# Mutations at a nanobody interface with a 4'-phosphopantetheinyl transferase domain-containing protein

Target, a 4'-phosphopantetheinyl transferase domain-containing protein from the Patescibacteria group: MLGIDLVYLPEFEKKLKTFSLERIFLPHELSQNKSKESLVGIFAAKEAFFKAIGKKEDWLSVWIEKNKYGKPEIKTLLFDNKKIEVSISHAGEYVIAIVMIND

Starting nanobody, the first reference, with both chains numbered sequentially: QVQLVESGGGLVQAGGSLRLSCAASGISLGPNPAAWYRQDPGKQRALVARISTDGTIGYDDSVKGRFTISRDNAKNTVHLQMNSLKPEDTAVYYCNALDQWTGKLYWGQGTQVTVSS

In silico complex, binder last:
Amino acid sequence: MLGIDLVYLPEFEKKLKTFSLERIFLPHELSQNKSKESLVGIFAAKEAFFKAIGKKEDWLSVWIEKNKYGKPEIKTLLFDNKKIEVSISHAGEYVIAIVMIND
Amino acid sequence: QVQLVESGGGLVQAGGSLRLSCAASGISLGPNPAAWYRQDPGKQRALVARISTDGTIGYDDSVKGRFTISRDNAKNTVHLQMNSLKPEDTAVYYCNALDQWTGKLYWGQGTQVTVSS
Repeated sequence: MLGIDLVYLPEFEKKLKTFSLERIFLPHELSQNKSKESLVGIFAAKEAFFKAIGKKEDWLSVWIEKNKYGKPEIKTLLFDNKKIEVSISHAGEYVIAIVMIND
Repeated sequence: QVQLVESGGGLVQAGGSLRLSCAASGISLGPNPAAWYRQDPGKQRALVARISTDGTIGYDDSVKGRFTISRDNAKNTVHLQMNSLKPEDTAVYYCNALDQWTGKLYWGQGTQVTVSS
């Protein structure tokens, strides 16, 4: 399963004005990620994840951790029997995330 | 110390019902996502039902209309009502819960459900 998401930072910022961060991000994620750039990366990763699995809108059942090397990893309540790989890249005011899920 | 303990499993005939309970200590289930999984003999654990912080509920297609997940915040428990049980529902059932403040996911030890024909 594969999902990709491209986010334009100014449009993400406009969306923040219409809803609270707590609807999308765990308190843990908010405490660990203070910049808008890191938050938009997490948002893009969650959107790419939902595209990979068939469009679930439960934002708080999925969260991003960093491993001991600083690499992002997706954690989820939705399953524990699949390998999830994520990559996040930033360029200018854009962020892209790619998620791959294998059995 | 966080602990989840499942109960309510057992042997039941096909067409019967069971109610599973997951009691939590060291974590409040009300603000935290929780789920029920099952592990069929010789297989990996699979999602059965989930409940999100906002109360959104999801089910695996094989149990829709037969199983109901619910949460009792006063007792700090999550339940799985299993109706119209089939032999294919035979599995070890696990609950889990996410501590949304630490990002830690906790699992119970499981309860066996056996459905005989």

The structures are computed, and each binding change is read from how a structure prediction model scores the variant's interface; nothing here is measured.

## Thr53Tyr and Gln100Asn

After Thr53Tyr and Gln100Asn, the binder is predicted to bind more loosely, and the starting nanobody remains the reference. Thr53, in CDR2, only grazes the target's Leu60. Gln100, in CDR3, does more: it lies against Pro27 of the target and pairs with His28, backbone to backbone. The model places neither new side chain with confidence. Asparagine is shorter than glutamine and may cover Pro27 less well, but the two mutations are not separated.

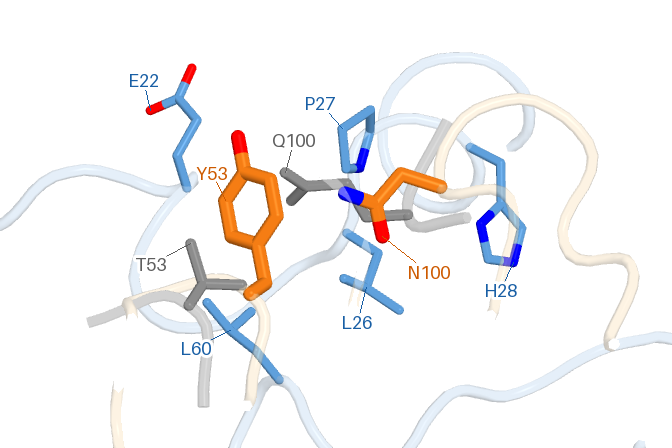
Close-up of Gln100Asn and Thr53Tyr, with the old side chains in gray, the new ones in orange and the target's residues, among them Pro27, His28 and Leu60, in blue. Each close-up shows one of several predicted models, with close polar atoms joined by dashes; the description keeps to bonds found in a majority of the models.

## Pro33Gly and Gly103Arg

Carrying Pro33Gly and Gly103Arg, the binder forms a predicted interaction with the target that is weaker than the reference's, so the reference stands. In the reference, Pro33 of CDR1 rests on the target's Leu77, while the backbone of Gly103 in CDR3 hydrogen-bonds to Trp63. Neither contact is confidently retained. Glycine has no side chain to offer Leu77, and arginine puts a long, charged one where there was none; either change could contribute to the loss.

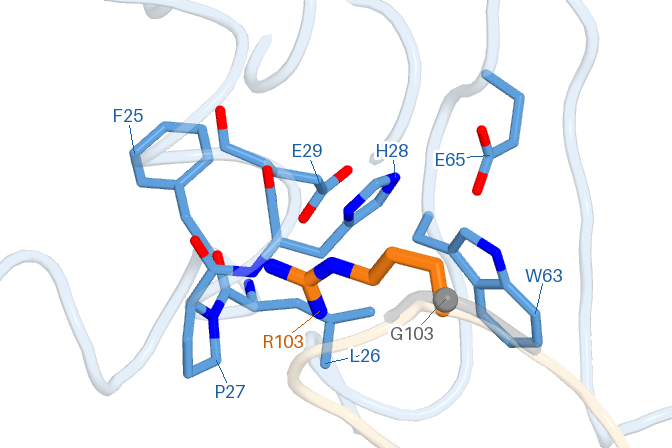
Close-up of Gly103Arg, laid onto the earlier design's pose, with target residues including His28, Trp63 and Glu65.

## Gly103Glu

Gly103Glu on the target: probable impairment, and the reference does not change. This variant tests position 103 alone. The backbone hydrogen bond from Gly103 to the target's Trp63 is no longer placed with confidence. Glutamate, like arginine, is large and charged, so the likely difficulty is that this close-lying part of CDR3 has little room for a bulky side chain.

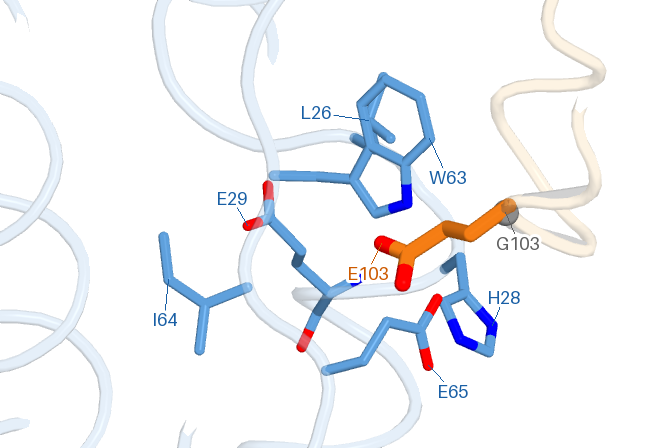
Close-up of Gly103Glu, laid onto the earlier design's pose, with target residues including His28, Trp63 and Glu65.

## Leu105Asp

Probably, Leu105Asp leaves the binder binding the target less tightly, and the reference is kept. Leu105 sits late in CDR3, where it lightly touches Trp63, Thr76 and Leu77 of the target. The model gives no reliable position for the aspartate. A charged side chain is a poor substitute for an oily one beside Trp63 and Leu77, which plausibly accounts for the loss even though the original contact is slight.

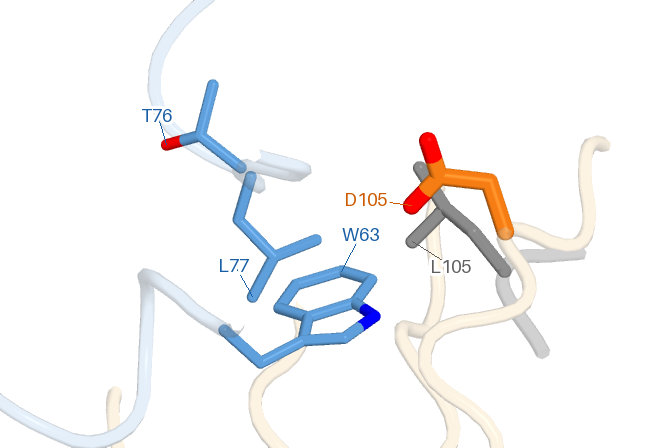
Close-up of Leu105Asp, laid onto the earlier design's pose, with the target's Trp63, Thr76 and Leu77.

## Arg50Val, Ser52Ala and Leu98Asn

With Arg50Val, Ser52Ala and Leu98Asn, the binder appears, by prediction, to bind the target less tightly; the reference holds. In CDR2, Arg50 forms a salt bridge with the target's Asp58 and lies on Leu78, while Ser52 hydrogen-bonds to Asp58. In CDR3, Leu98 packs against Leu26 and Trp63. None of the replacements is confidently placed. Valine and alanine cannot offer Asp58 a polar partner, and asparagine is less suited to an oily surface, but the variant does not show which change matters most.

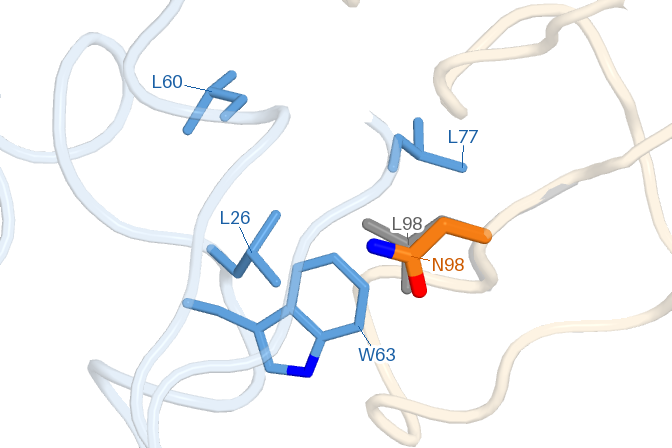
Close-up of Leu98Asn, laid onto the earlier design's pose, with the target's Leu26, Leu60, Trp63 and Leu77.

## Arg50Asn

After Arg50Asn, the binder is predicted to bind more tightly, and this variant becomes the reference. The mutation gives up the salt bridge from Arg50 to the target's Asp58 and the packing on Leu78. Asn50 instead makes a hydrogen bond to Asp58, and the framework residue Tyr37 gains packing on Leu77. A full positive charge is evidently not needed in this part of CDR2, at least in the model; a smaller polar group may meet Asp58 at less cost.

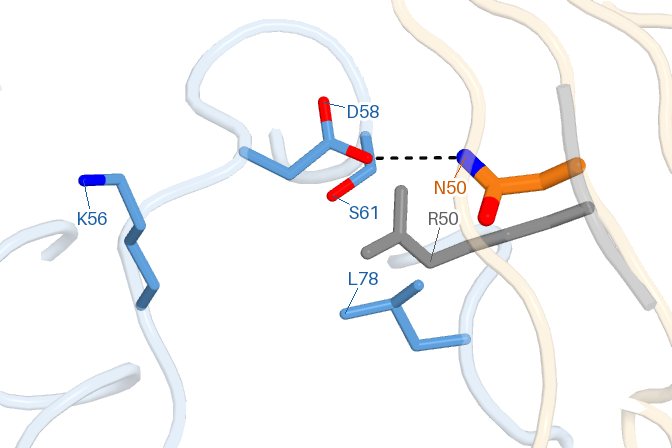
Close-up of Arg50Asn, with the target's Lys56, Asp58, Ser61 and Leu78.

## Ser52Val

Carrying Ser52Val, the binder forms a predicted interaction with the target that is far weaker than the reference's, and the Asn50 design stays in place. Ser52 hydrogen-bonds to the target's Asp58, close to where Asn50 does the same. Valine's side chain cannot hydrogen-bond, so Asp58 probably loses one of its polar partners. No confident contact replaces it.

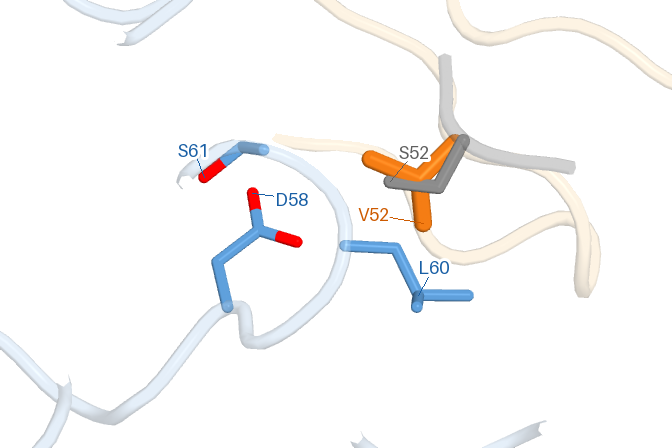
Close-up of Ser52Val, with the target's Asp58, Leu60 and Ser61.

## Ser52Val and Ile57Pro

Ser52Val and Ile57Pro on the target: probable impairment, and a large one, so the reference is unchanged. Ile57 lies in CDR2 but has no steady contact with the target. Adding proline there does not rescue Val52, whose loss of the hydrogen bond to Asp58 remains the simplest explanation.

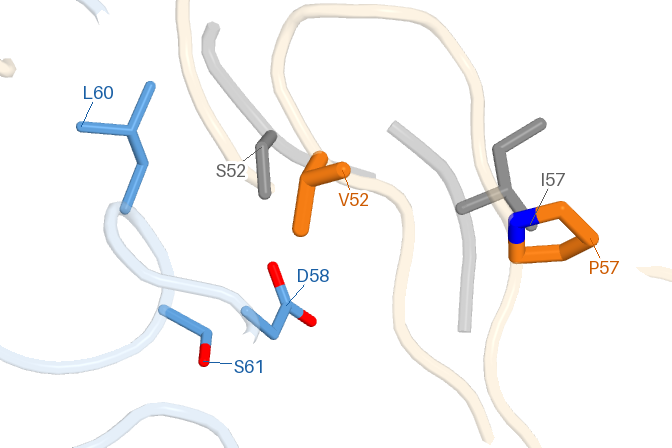
Close-up of Ser52Val and Ile57Pro, with the target's Asp58, Leu60 and Ser61.

## Asn50Leu and Ile57Pro

Probably, Asn50Leu and Ile57Pro leave the binder binding the target more tightly, as the model predicts, and the pair is carried forward as the new reference. The contacts at the mutated positions do not explain this: Leu50 gives up the hydrogen bond to the target's Asp58 for light touches on Asp58 and Leu78, and Pro57 touches nothing steadily. Elsewhere, the backbone of Thr102 in CDR3 gains a hydrogen bond to His28, while Tyr37 loses its packing on Leu77. The gain belongs to the pair, since neither mutation is tested alone.

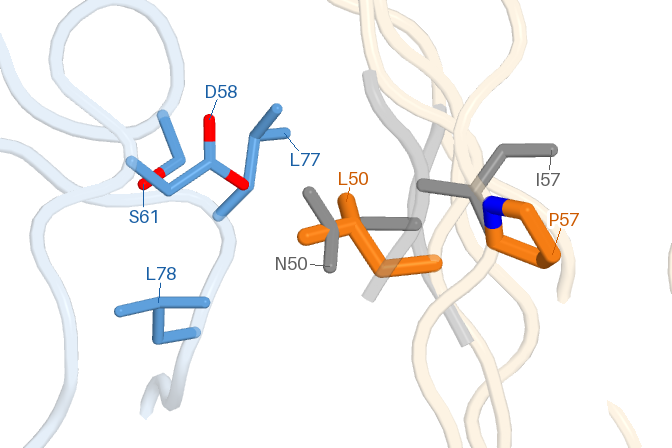
Close-up of Asn50Leu and Ile57Pro, with the target's Asp58, Ser61, Leu77 and Leu78.

## Pro31Ile

With Pro31Ile, the binder appears, by prediction, to bind the target less tightly, and the Leu50, Pro57 design remains the reference. Pro31 is in CDR1 and has no steady contact with the target; neither does Ile31. The contacts therefore give no reason for the loss. An effect on the shape of the loop is possible but not shown.

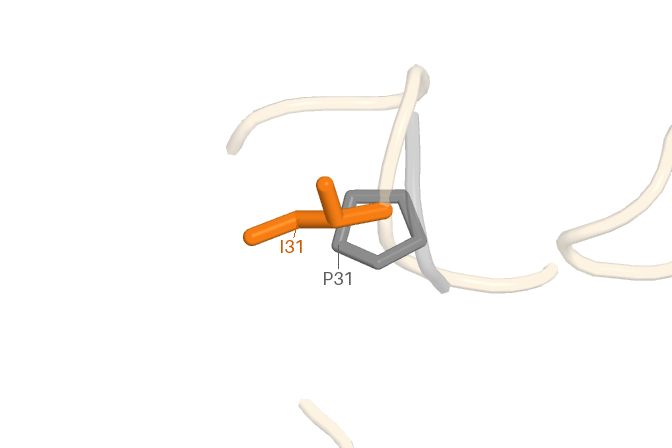
Close-up of Pro31Ile, where no target residue is close enough to be drawn.

## Asp54Gly

After Asp54Gly, the binder is predicted to bind much more loosely, and the reference is retained. Asp54 belongs to CDR2 but makes no steady contact with the target, so the contacts do not explain so large a loss. Glycine is the most flexible residue, and a less settled loop is one possibility.

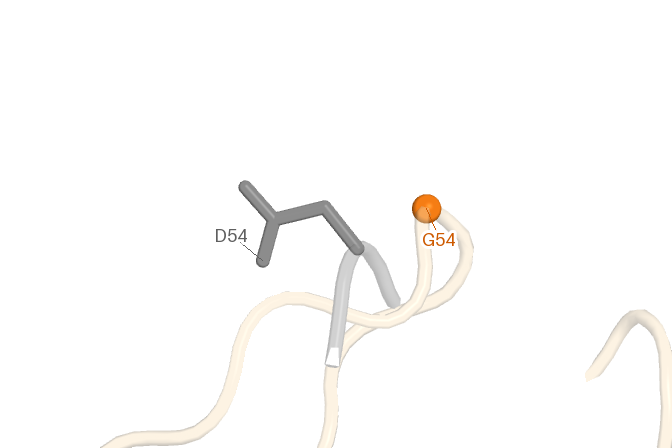
Close-up of Asp54Gly, where no target residue is close enough to be drawn.

## Ser52Thr, Leu98Val and Leu105Glu

Carrying Ser52Thr, Leu98Val and Leu105Glu, the binder forms a predicted interaction with the target that is far weaker than the reference's, which is kept. In this reference Ser52 only brushes the target's Asp58, and Leu105 only brushes Leu77. Leu98 is the more substantial contact, packed on Leu26 and Trp63. Valine is smaller than leucine and glutamate is charged, so both CDR3 mutations probably weaken an oily contact, though their shares cannot be told apart.

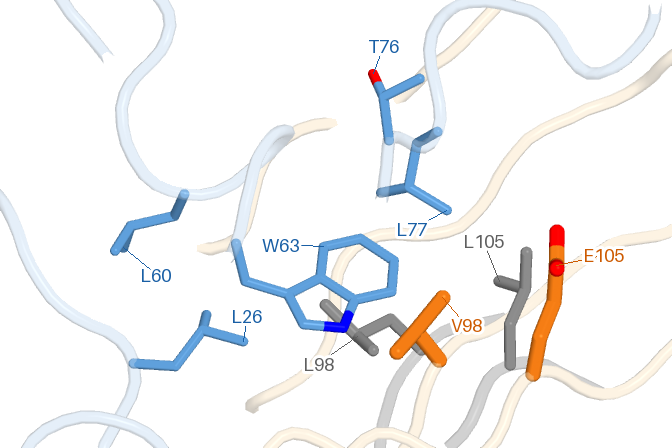
Close-up of Leu98Val and Leu105Glu, laid onto the earlier design's pose, with target residues including Leu26, Trp63 and Leu77.

## Leu50Arg

Leu50Arg on the target: probable impairment, again large, and the reference stands. The mutation restores the starting residue at position 50, now beside Pro57. Leu50 touches the target's Asp58 and Leu78 only lightly, yet arginine is predicted to be much worse, with no confident contact. Its opposite charge to Asp58 is evidently not enough; placing a charge near Leu77 and Leu78 may cost more than it returns.

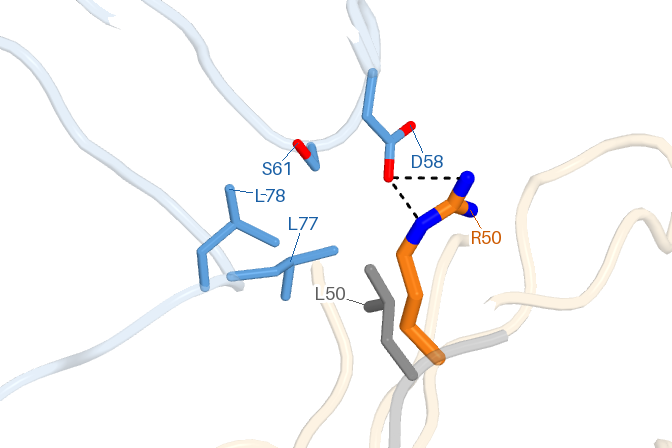
Close-up of Leu50Arg, with the target's Asp58, Ser61, Leu77 and Leu78.

## Leu50Ser, Ser52Asn and Leu105Pro

Probably, Leu50Ser, Ser52Asn and Leu105Pro leave the binder binding the target much less tightly, so the reference does not move. Leu50 and Ser52 lightly touch Asp58 on the target, Leu50 also meets Leu78, and Leu105 grazes Leu77. Serine is smaller and more polar than leucine, which suits Leu78 poorly, but three simultaneous mutations prevent any firm assignment.

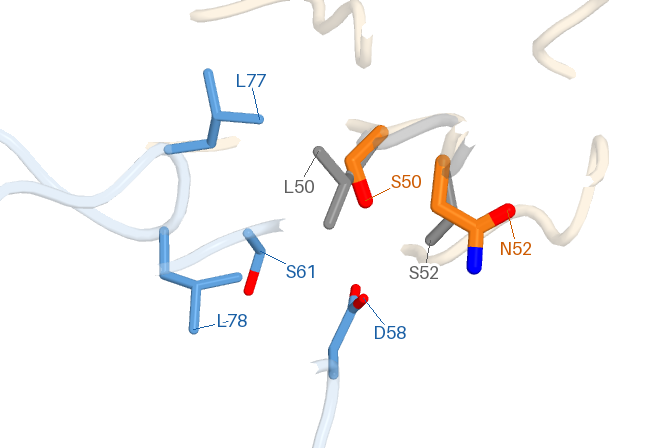
Close-up of Leu50Ser and Ser52Asn, laid onto the earlier design's pose, with the target's Asp58, Ser61, Leu77 and Leu78.

## Leu50Phe, Thr53Ala and Leu98Asn

With Leu50Phe, Thr53Ala and Leu98Asn, the binder appears, by prediction, to bind the target far less tightly, and the reference is unchanged. Thr53 has no steady contact to lose. Leu98 packs on the target's Leu26 and Trp63, an oily site where polar asparagine is a doubtful fit. Phenylalanine is oily but bulkier than leucine and may not fit at position 50. The variant does not isolate either effect.

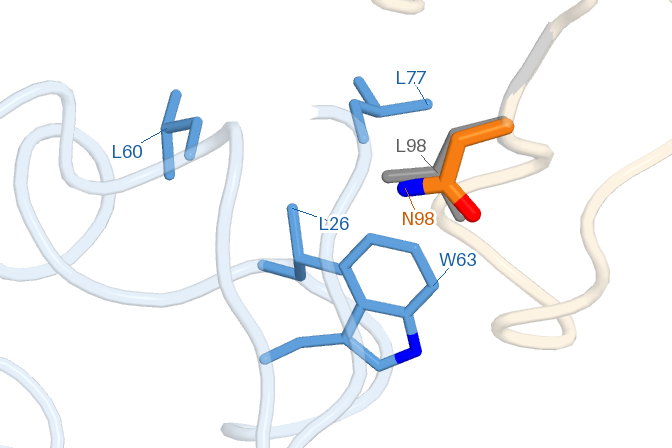
Close-up of Leu98Asn, laid onto the earlier design's pose, with the target's Leu26, Leu60, Trp63 and Leu77.

## Pro33Ser, Ser52Val and Asp54Gly

After Pro33Ser, Ser52Val and Asp54Gly, the binder is predicted to bind far more tightly, and all three mutations enter the new reference. Ser33 touches the target's Leu77 more lightly than Pro33 does, and Gly54 still makes no steady contact. The visible gain is at position 52, where Val52 packs on Leu60, oily against oily. Val52 is predicted to be harmful beside Asn50, and Gly54 harmful without these partners, so the benefit seems to depend on context and cannot be credited to one mutation.

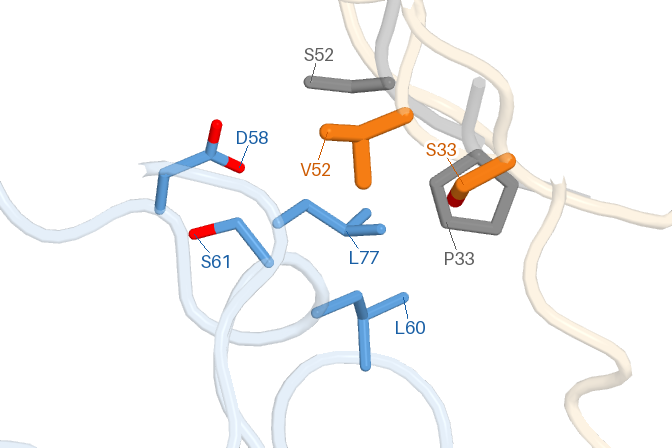
Close-up of Ser52Val and Pro33Ser, with the target's Asp58, Leu60, Ser61 and Leu77.

## Leu50Val, Val52Ala and Gln100Ser

Carrying Leu50Val, Val52Ala and Gln100Ser, the binder forms a predicted interaction with the target that is far weaker than the reference's, and the reference is kept. Leu50 now packs on the target's Leu77, Val52 on Leu60, and Gln100 on Pro27, with its backbone paired to His28. Every replacement is smaller, so reduced coverage is a likely common cause, although the individual contributions remain unknown.

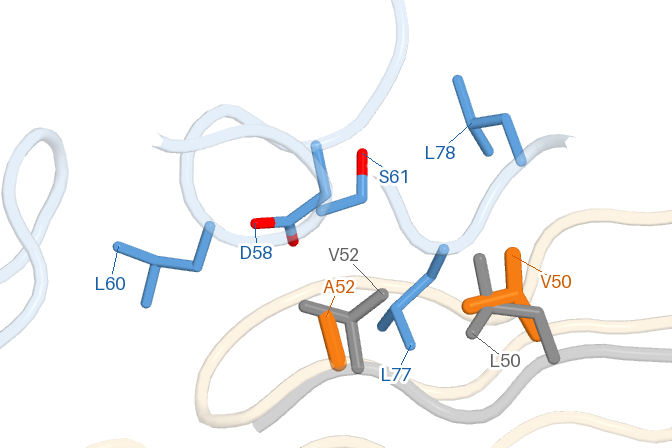
Close-up of Leu50Val and Val52Ala, with target residues including Asp58, Leu60, Leu77 and Leu78.

## Val52Ala and Thr102Ser

Val52Ala and Thr102Ser on the target: probable impairment, and a large one, leaving the reference as it was. Val52 packs on the target's Leu60, and alanine offers less oily surface there. The hydrogen bond from Thr102 to His28 comes from the backbone, which serine also has, so that mutation is harder to interpret. The two are not tested separately.

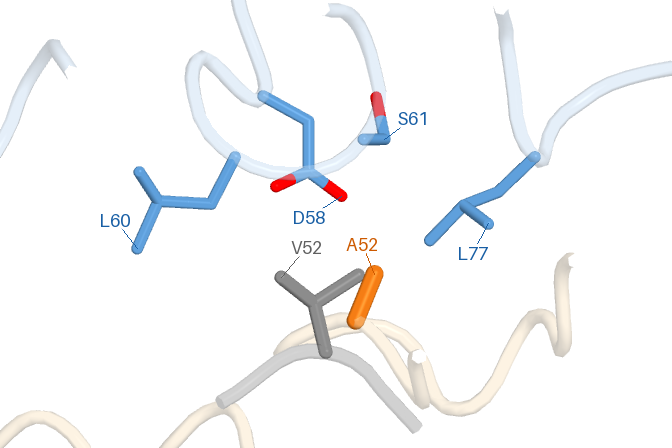
Close-up of Val52Ala, with the target's Asp58, Leu60, Ser61 and Leu77.

## The best design

The best design is the variant carrying Pro33Ser, Arg50Leu, Ser52Val, Asp54Gly and Ile57Pro relative to the starting nanobody, and it is predicted to bind far more tightly than that start.

Final nanobody: QVQLVESGGGLVQAGGSLRLSCAASGISLGPNSAAWYRQDPGKQRALVALIVTGGTPGYDDSVKGRFTISRDNAKNTVHLQMNSLKPEDTAVYYCNALDQWTGKLYWGQGTQVTVSS

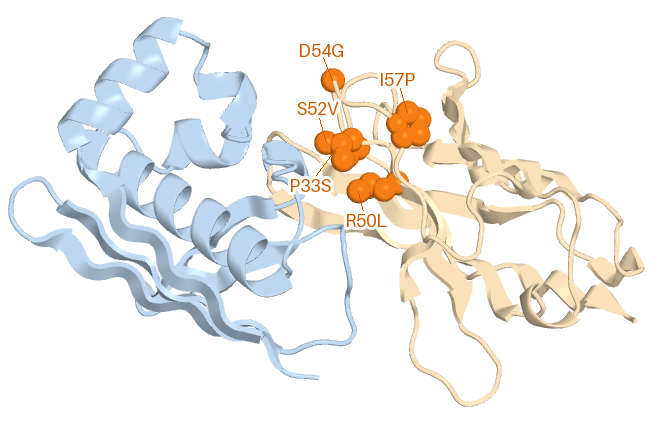
The whole final complex, with the target in pale blue, the binder in pale orange and the side chains that differ from the start as orange spheres.

## What this target wants from a binder

The predictions favor an oily CDR2 surface facing the target's Leu60 and Leu77. At position 50, leucine is the preferred residue: arginine is predicted to be much worse when tested alone against it, and serine, phenylalanine and valine all appear in losing combinations. At position 52, valine suits Leu60 once Leu50, Pro57, Ser33 and Gly54 are present, but not beside Asn50, where serine's hydrogen bond to Asp58 seems to matter more. Changes here are best judged together with position 50.

CDR3 favors conservation. Leu98 supplies an oily side chain to Leu26, Trp63 and Leu77, and its replacement by asparagine or valine occurs only in losing sets. Gln100 and Trp101 cover Pro27, and the backbones of residues 100 to 102 hydrogen-bond to His28. Gly103 should stay small, since glutamate alone is predicted to be harmful and arginine fails in combination. Leu105 should not become aspartate; glutamate and proline there are also discouraged, with less certainty.

The framework supplies the remaining contacts, none of them tested by mutation: the side chain of Tyr37 hydrogen-bonds to the backbone of Leu77 and Phe79, Arg45 forms a salt bridge with Asp80, and Leu47 packs on Leu78. Keeping an aromatic hydroxyl, a positive charge and an oily side chain at these positions is the cautious choice.

Finally, absence of contact does not make a position free to change. Pro31Ile is predicted to hurt, and Asp54Gly is predicted to be harmful alone yet is part of a strongly favored set. What the predictions advise against is charge or bulk at position 103, charge at position 105 and, once leucine is in place, at position 50, and loss of oily surface at positions 50, 52 and 98 in the final design, with the evidence for 52 and 98 coming only from combined mutations.